# Exploring a nanobody interface with an rRNA methyltransferase

The target is an rRNA adenine N(6)-methyltransferase from Mesangiospermae, possibly a single domain of it.

Target sequence: MVNLINSLFQDEAALRLANASIQTPEYRPINVFVNFYSEPEYKFKVERANFFPQPTVDGGVIRFKIKDAGEYPPVSSNKSFFSMVNSAFNGKRKMLRKSLQHLYSSADIEAALTNIGLPPTARPSELMMDDFVRLHNYLGNV

Starting nanobody, numbered sequentially: QVQLVESGGGLVQPGRSLRLSCAASGYSIRRSRMAWYRQAPGKQRELVASINSDGYKYYADSVKGRFTISRDNGKNTVYLQMNSLKPEDTAVYYCNVGYYDYWGQGTQVTVSS

A model of the two together, with the target as the first chain:
Amino acid sequence: MVNLINSLFQDEAALRLANASIQTPEYRPINVFVNFYSEPEYKFKVERANFFPQPTVDGGVIRFKIKDAGEYPPVSSNKSFFSMVNSAFNGKRKMLRKSLQHLYSSADIEAALTNIGLPPTARPSELMMDDFVRLHNYLGNV
Amino acid sequence: QVQLVESGGGLVQPGRSLRLSCAASGYSIRRSRMAWYRQAPGKQRELVASINSDGYKYYADSVKGRFTISRDNGKNTVYLQMNSLKPEDTAVYYCNVGYYDYWGQGTQVTVSS
């Protein structure tokens, strides 16, 4: 069974949520979490004139294709995974080997990054959702 | 069953070019980070280049400006264009899909005058 949810946001927020690319300022933990649970797709803009009362900005429609629970990427703990991702991005301007030091040694982080095809100096903006899953699982020795 | 088959290696003179290919079967590379590694005799395997599903590329400093990684999701294949080859590039080259820890058999690249 495929679960689809259409949601209306302010257009700029919809674009950031659905389309934020890695290596951009718009890329945030929410993009990782949304891609973990779903496949987001920006569908169309809704002109502000179509609303009553008329808002100050246009709307944007996102379709989320919700994954079944068996289709979520395999992580040992969702709580551990999301905590690691949040820690990574809270280390603003820091390499992952620095921002995750409270969880793992810098040497272990560097080795994990290299093993999953990323530079040992990688920053969180360089990782897609699948990269974070691989990093988490390597560090947990699964 | 996932298989990765590297090809395009060979013996070439310094300054020449080679293009390596990595053909995947049993697994779609469309959403995966793909990477090239190399291992010279007596040395540890090192990351050479990687490319994510959006096409964003990484290169080791030793190959920047000389090597180009690319992907063709329609052919389920990843490429490494190696220009201006140096003797230091001599190694067995492997492609990898890191999540499943699958490696190809490797292809030998030898750069010698």

All structures and binding effects here are computed, not measured.

## 1. What does Arg31Lys do in CDR1?

Predicted affinity is much higher, and this variant becomes the baseline. The starting nanobody has no reliable placement on the target, whereas Lys31 forms a salt bridge with target Glu39. Arginine is also positive, so charge alone does not explain the gain.

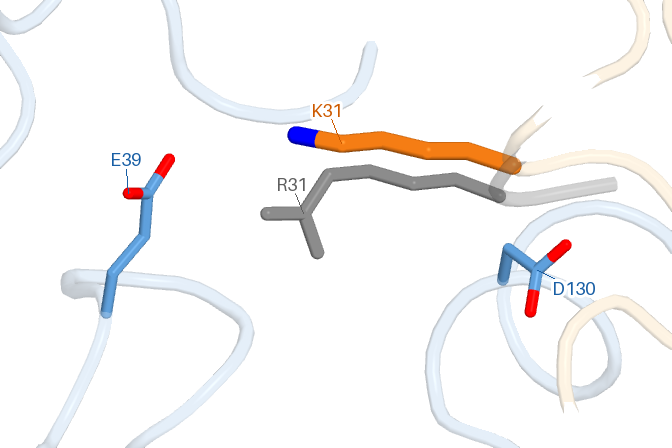
Arg31Lys near Glu39 and Asp130, with the old side chain gray, the new one orange and target residues blue. Only one of the repeated predictions is pictured each time, with dashes for its possible hydrogen bonds; the description keeps to bonds found in a majority of the models.

## 2. How does Tyr100Glu fare in CDR3?

The calculation strongly disfavors it. Tyr100 has no consistent contact with the target, yet with glutamate the model cannot settle on a binding mode. No lost contact accounts for this.

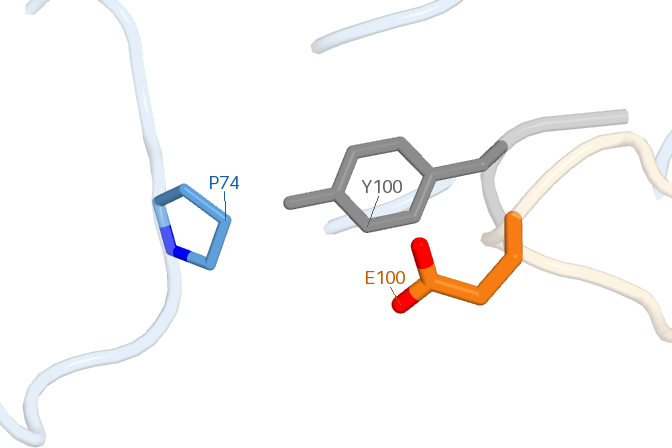
Tyr100Glu overlaid on the baseline pose, with target Pro74.

## 3. What happens with Arg33Tyr in CDR1?

Predicted affinity is far lower. Arg33 lies against target Gly117 and Leu118 and makes a salt bridge with Asp131. Tyrosine cannot supply that charge, which may be why the complex becomes uncertain.

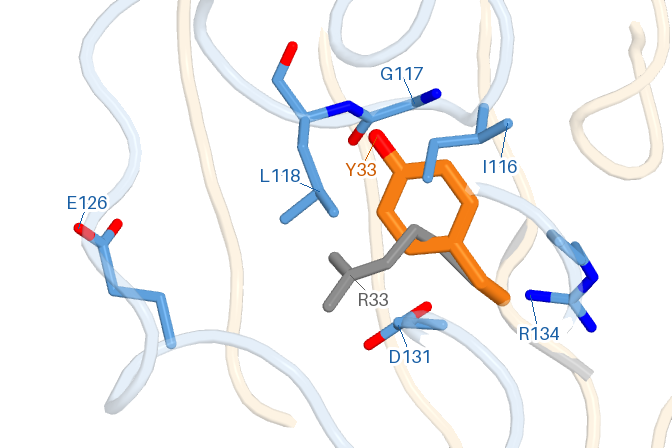
Arg33Tyr overlaid on the baseline pose, with target Gly117, Leu118 and Asp131.

## 4. What does Gly98Tyr bring to CDR3?

It brings much lower predicted affinity. Gly98 only grazes target Arg134, and the tyrosine variant has no dependable pose. A large ring may not fit here.

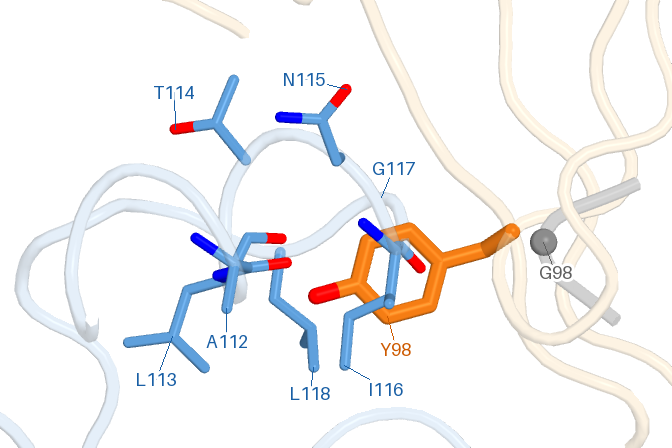
Gly98Tyr overlaid on the baseline pose, with target residues Ala112 through Leu118.

## 5. How does Arg33Phe compare with the baseline?

This mutation is heavily disfavored by the calculation, and no clear pose emerges. Phenylalanine could in principle cover target Gly117 and Leu118, but it offers nothing to replace arginine's pairing with Asp131.

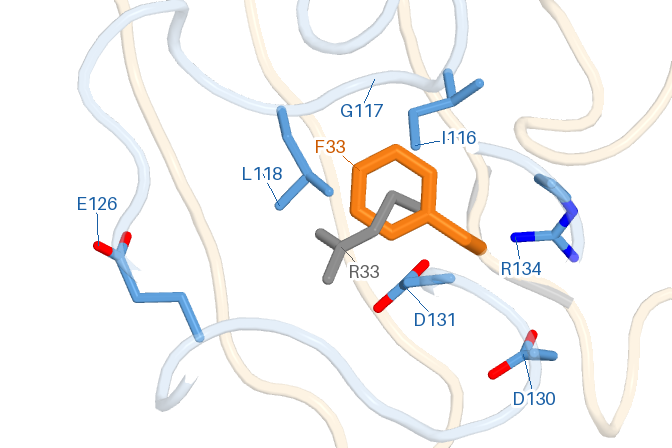
Arg33Phe overlaid on the baseline pose, with target Gly117, Leu118 and Asp131.

## 6. What is the effect of Gly98Asp?

Predicted affinity is sharply lower. An acid might seem a natural partner for target Arg134, which glycine just brushes, but the model finds no convincing complex. The site may be too enclosed for a charged group.

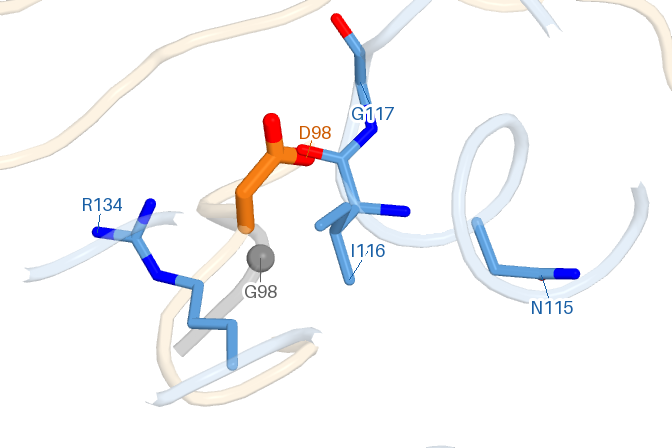
Gly98Asp overlaid on the baseline pose, with target Ile116 and Arg134.

## 7. What does Ser53Phe do in CDR2?

The calculation comes out firmly against it. Ser53 makes only glancing contact with target Met128, and phenylalanine leaves the nanobody's placement unresolved. Methionine often welcomes an aromatic neighbor, but perhaps there is no room at this angle.

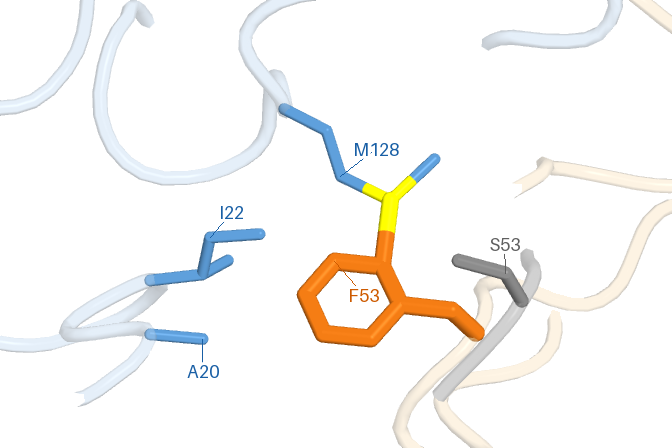
Ser53Phe with target Ala20, Ile22 and Met128.

## 8. How does Ser32Arg play out in CDR1?

Predicted affinity ends up far lower. Ser32 has no lasting target contact, and the arginine variant lacks a trustworthy pose. The contacts give no explanation, though a long, charged side chain could disturb the loop beside the binder's Arg33.

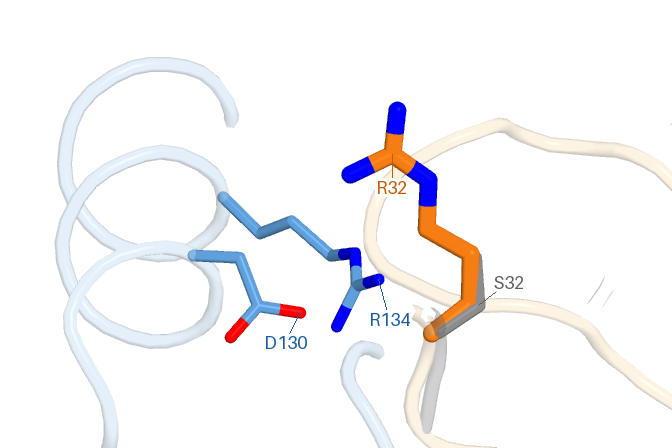
Ser32Arg overlaid on the baseline pose, with target Asp130 and Arg134.

## 9. What comes of Gly98Pro?

Predicted affinity is higher, so Pro98 joins Lys31 in the baseline. Where glycine hardly reaches target Arg134, proline hydrogen bonds to it through the backbone and also rests against Ile116. The binder's Tyr99 loses its packing with target Pro74.

Unlike tyrosine or aspartate, proline is both compact and nonpolar, which plausibly suits Ile116. It may also stiffen CDR3 in a useful shape.

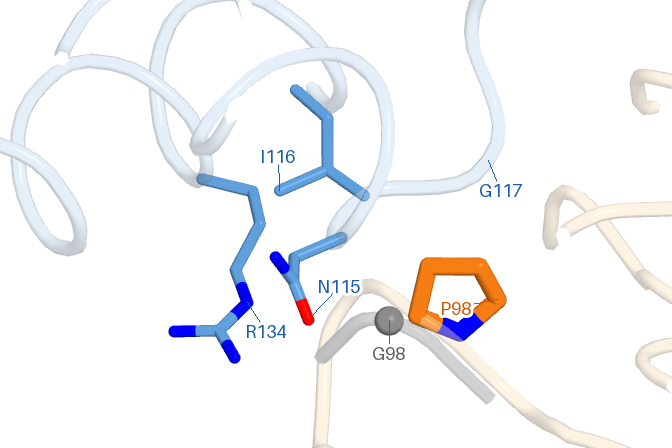
Gly98Pro with target Ile116 and Arg134.

## 10. Where does Arg33Val leave the design?

It leaves predicted affinity much lower, with the pose in doubt. Short, neutral valine cannot reproduce arginine's salt bridge to target Asp131 and probably covers less of Gly117 and Leu118.

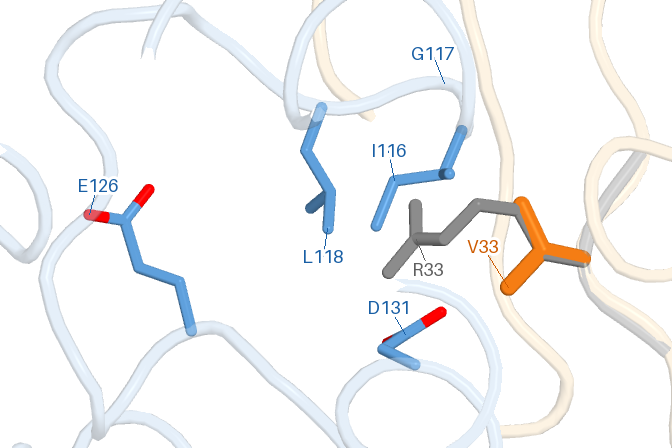
Arg33Val overlaid on the baseline pose, with target Gly117, Leu118 and Asp131.

## 11. What does Tyr56Asn do in CDR2?

Predicted affinity is essentially unchanged, and the baseline keeps tyrosine. Tyr56 sits against target Ile22 and Gln23 and hydrogen bonds to the Ile22 backbone. Asparagine retains only the Ile22 packing, suggesting that the other contacts add little.

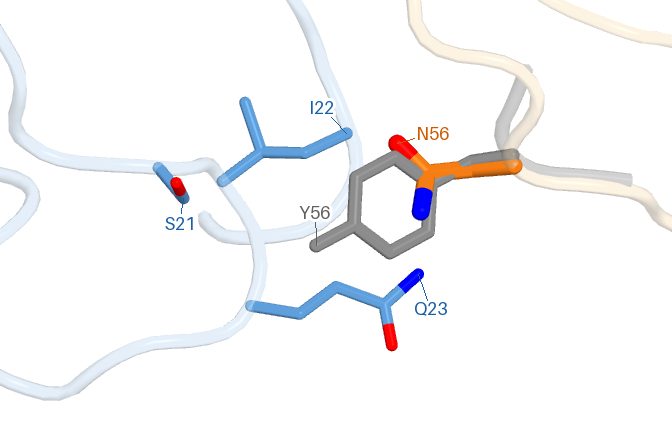
Tyr56Asn with target Ile22 and Gln23.

## 12. How is Arg33Lys received?

The calculation disfavors it by a wide margin. Lysine keeps the positive charge, yet no reliable complex forms in the model. Arginine's longer reach and flat guanidinium group may be needed to meet target Asp131 while lying against Gly117 and Leu118.

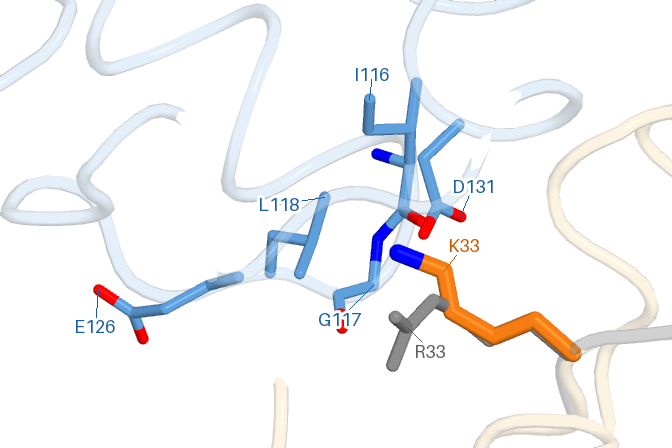
Arg33Lys overlaid on the baseline pose, with target Gly117, Leu118 and Asp131.

## 13. What follows from Asp54Tyr in CDR2?

The calculation favors this variant, which becomes the baseline. Asp54 scarcely meets target Met128, while Tyr54 nestles against Asn19, Ala20, Ile22 and Met128. This largely nonpolar patch likely suits a ring better than a carboxylate.

Elsewhere, the binder's Arg33 gains a hydrogen bond to the target's Glu126 backbone, and its Asp101 gains a salt bridge with target Arg134. Both may contribute.

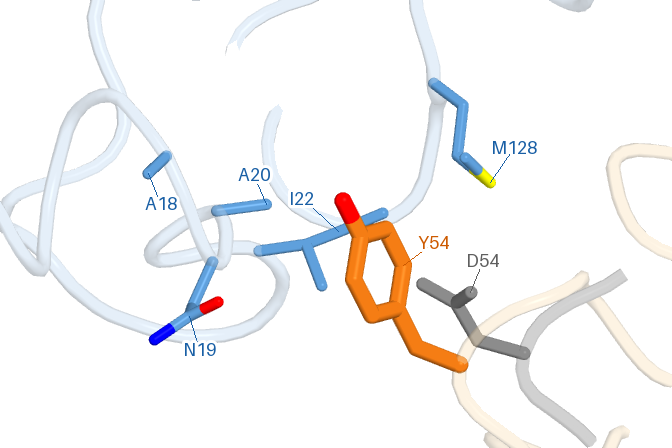
Asp54Tyr with target Asn19, Ala20, Ile22 and Met128.

## 14. What does Arg33Leu do?

Predicted affinity is far lower, and the binding mode is uncertain. Leucine might pack with target Gly117 and Leu118, but its side chain can make neither arginine's salt bridge to Asp131 nor its hydrogen bond to the Glu126 backbone.

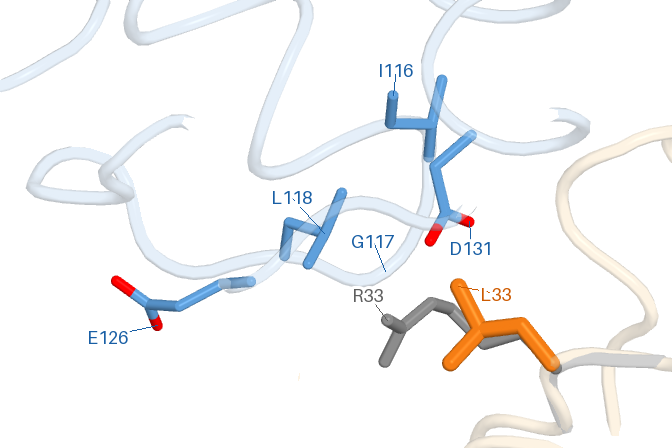
Arg33Leu overlaid on the baseline pose, with target Gly117, Leu118, Glu126 and Asp131.

## 15. How does Pro98Ala turn out?

It is strongly disfavored by the calculation. Alanine preserves the backbone hydrogen bond to target Arg134 but loses the packing against Ile116. A new hydrogen bond from the binder's Tyr54 to target Asn19 does not compensate. Proline's value therefore seems to lie in its ring, through packing, rigidity or both.

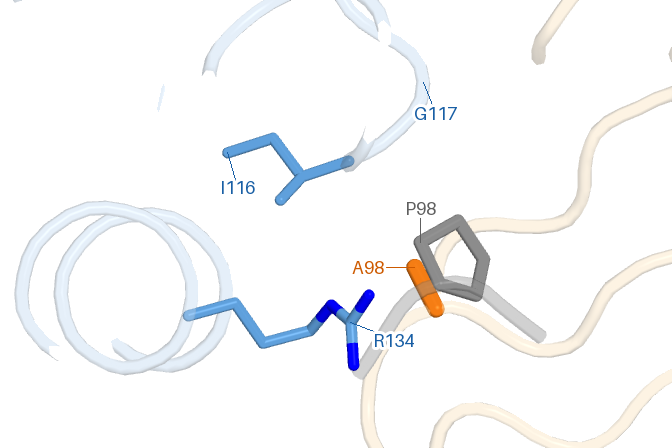
Pro98Ala with target Ile116 and Arg134.

## 16. What happens with Asn52His in CDR2?

Much lower predicted affinity results. Asn52 is tucked against target Met128, and with histidine the model cannot place the nanobody reliably. The bulkier ring may crowd this spot.

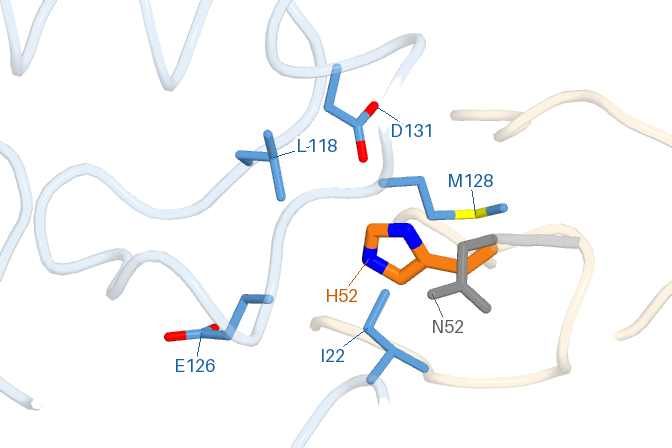
Asn52His overlaid on the baseline pose, with target Leu118, Glu126 and Met128.

## 17. What is the effect of Tyr56Ile?

The calculation shows no real preference, so tyrosine stays. Tyr56 contacts target Ile22 and Gln23, whereas isoleucine keeps only Gln23, and the binder's Arg33 loses its hydrogen bond to the target's Glu126 backbone. Neither loss appears costly.

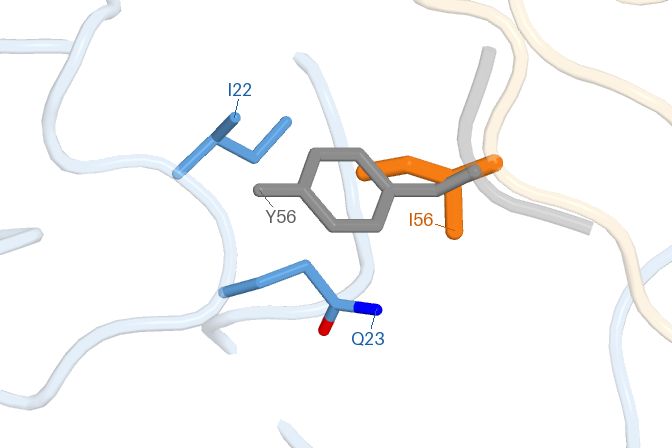
Tyr56Ile with target Ile22 and Gln23.

## What this target wants from a binder

The best design is Arg31Lys+Asp54Tyr+Gly98Pro, with a well-defined modelled interface and far higher predicted affinity than the start.

Final sequence: QVQLVESGGGLVQPGRSLRLSCAASGYSIRKSRMAWYRQAPGKQRELVASINSYGYKYYADSVKGRFTISRDNGKNTVYLQMNSLKPEDTAVYYCNVPYYDYWGQGTQVTVSS

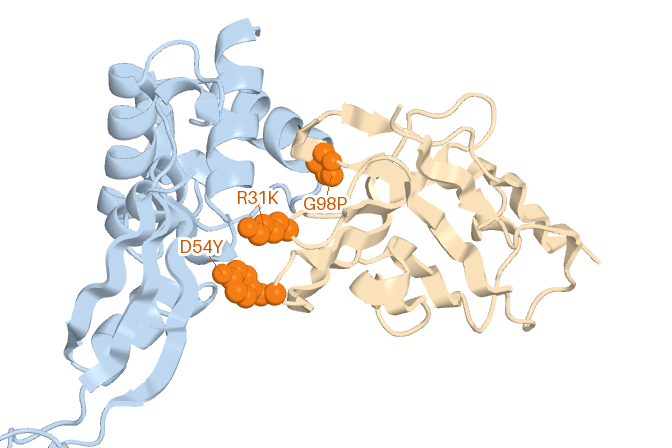
The final complex, with the target pale blue, the binder pale orange and the mutated side chains as orange spheres.

The predictions favor arginine at binder position 33, spanning target Gly117 and Leu118 and pairing with Asp131. They favor proline at 98 against target Ile116, and tyrosine at 54 on the patch around Ile22 and Met128. Lysine is preferred at 31, although its early salt bridge is not among the final contacts.

Several positions that were never mutated complete the modelled interface. Framework Tyr37 hydrogen bonds to the backbone of target Thr114, Asn115 and Gly117, while the binder's Leu47, Ser50 and Tyr58 cover the target's Gly117 to Pro119 loop. In CDR3, Tyr99 lies against target Asp130 and Val133, and Asp101 pairs with target Arg134.

Binder position 56 is forgiving, accepting tyrosine, asparagine or isoleucine. The predictions argue against replacing Arg33, even with lysine, and against tyrosine, aspartate or alanine at 98. They also favor keeping Ser32, Asn52 and Ser53 over the bulkier residues tried, and avoiding glutamate at 100.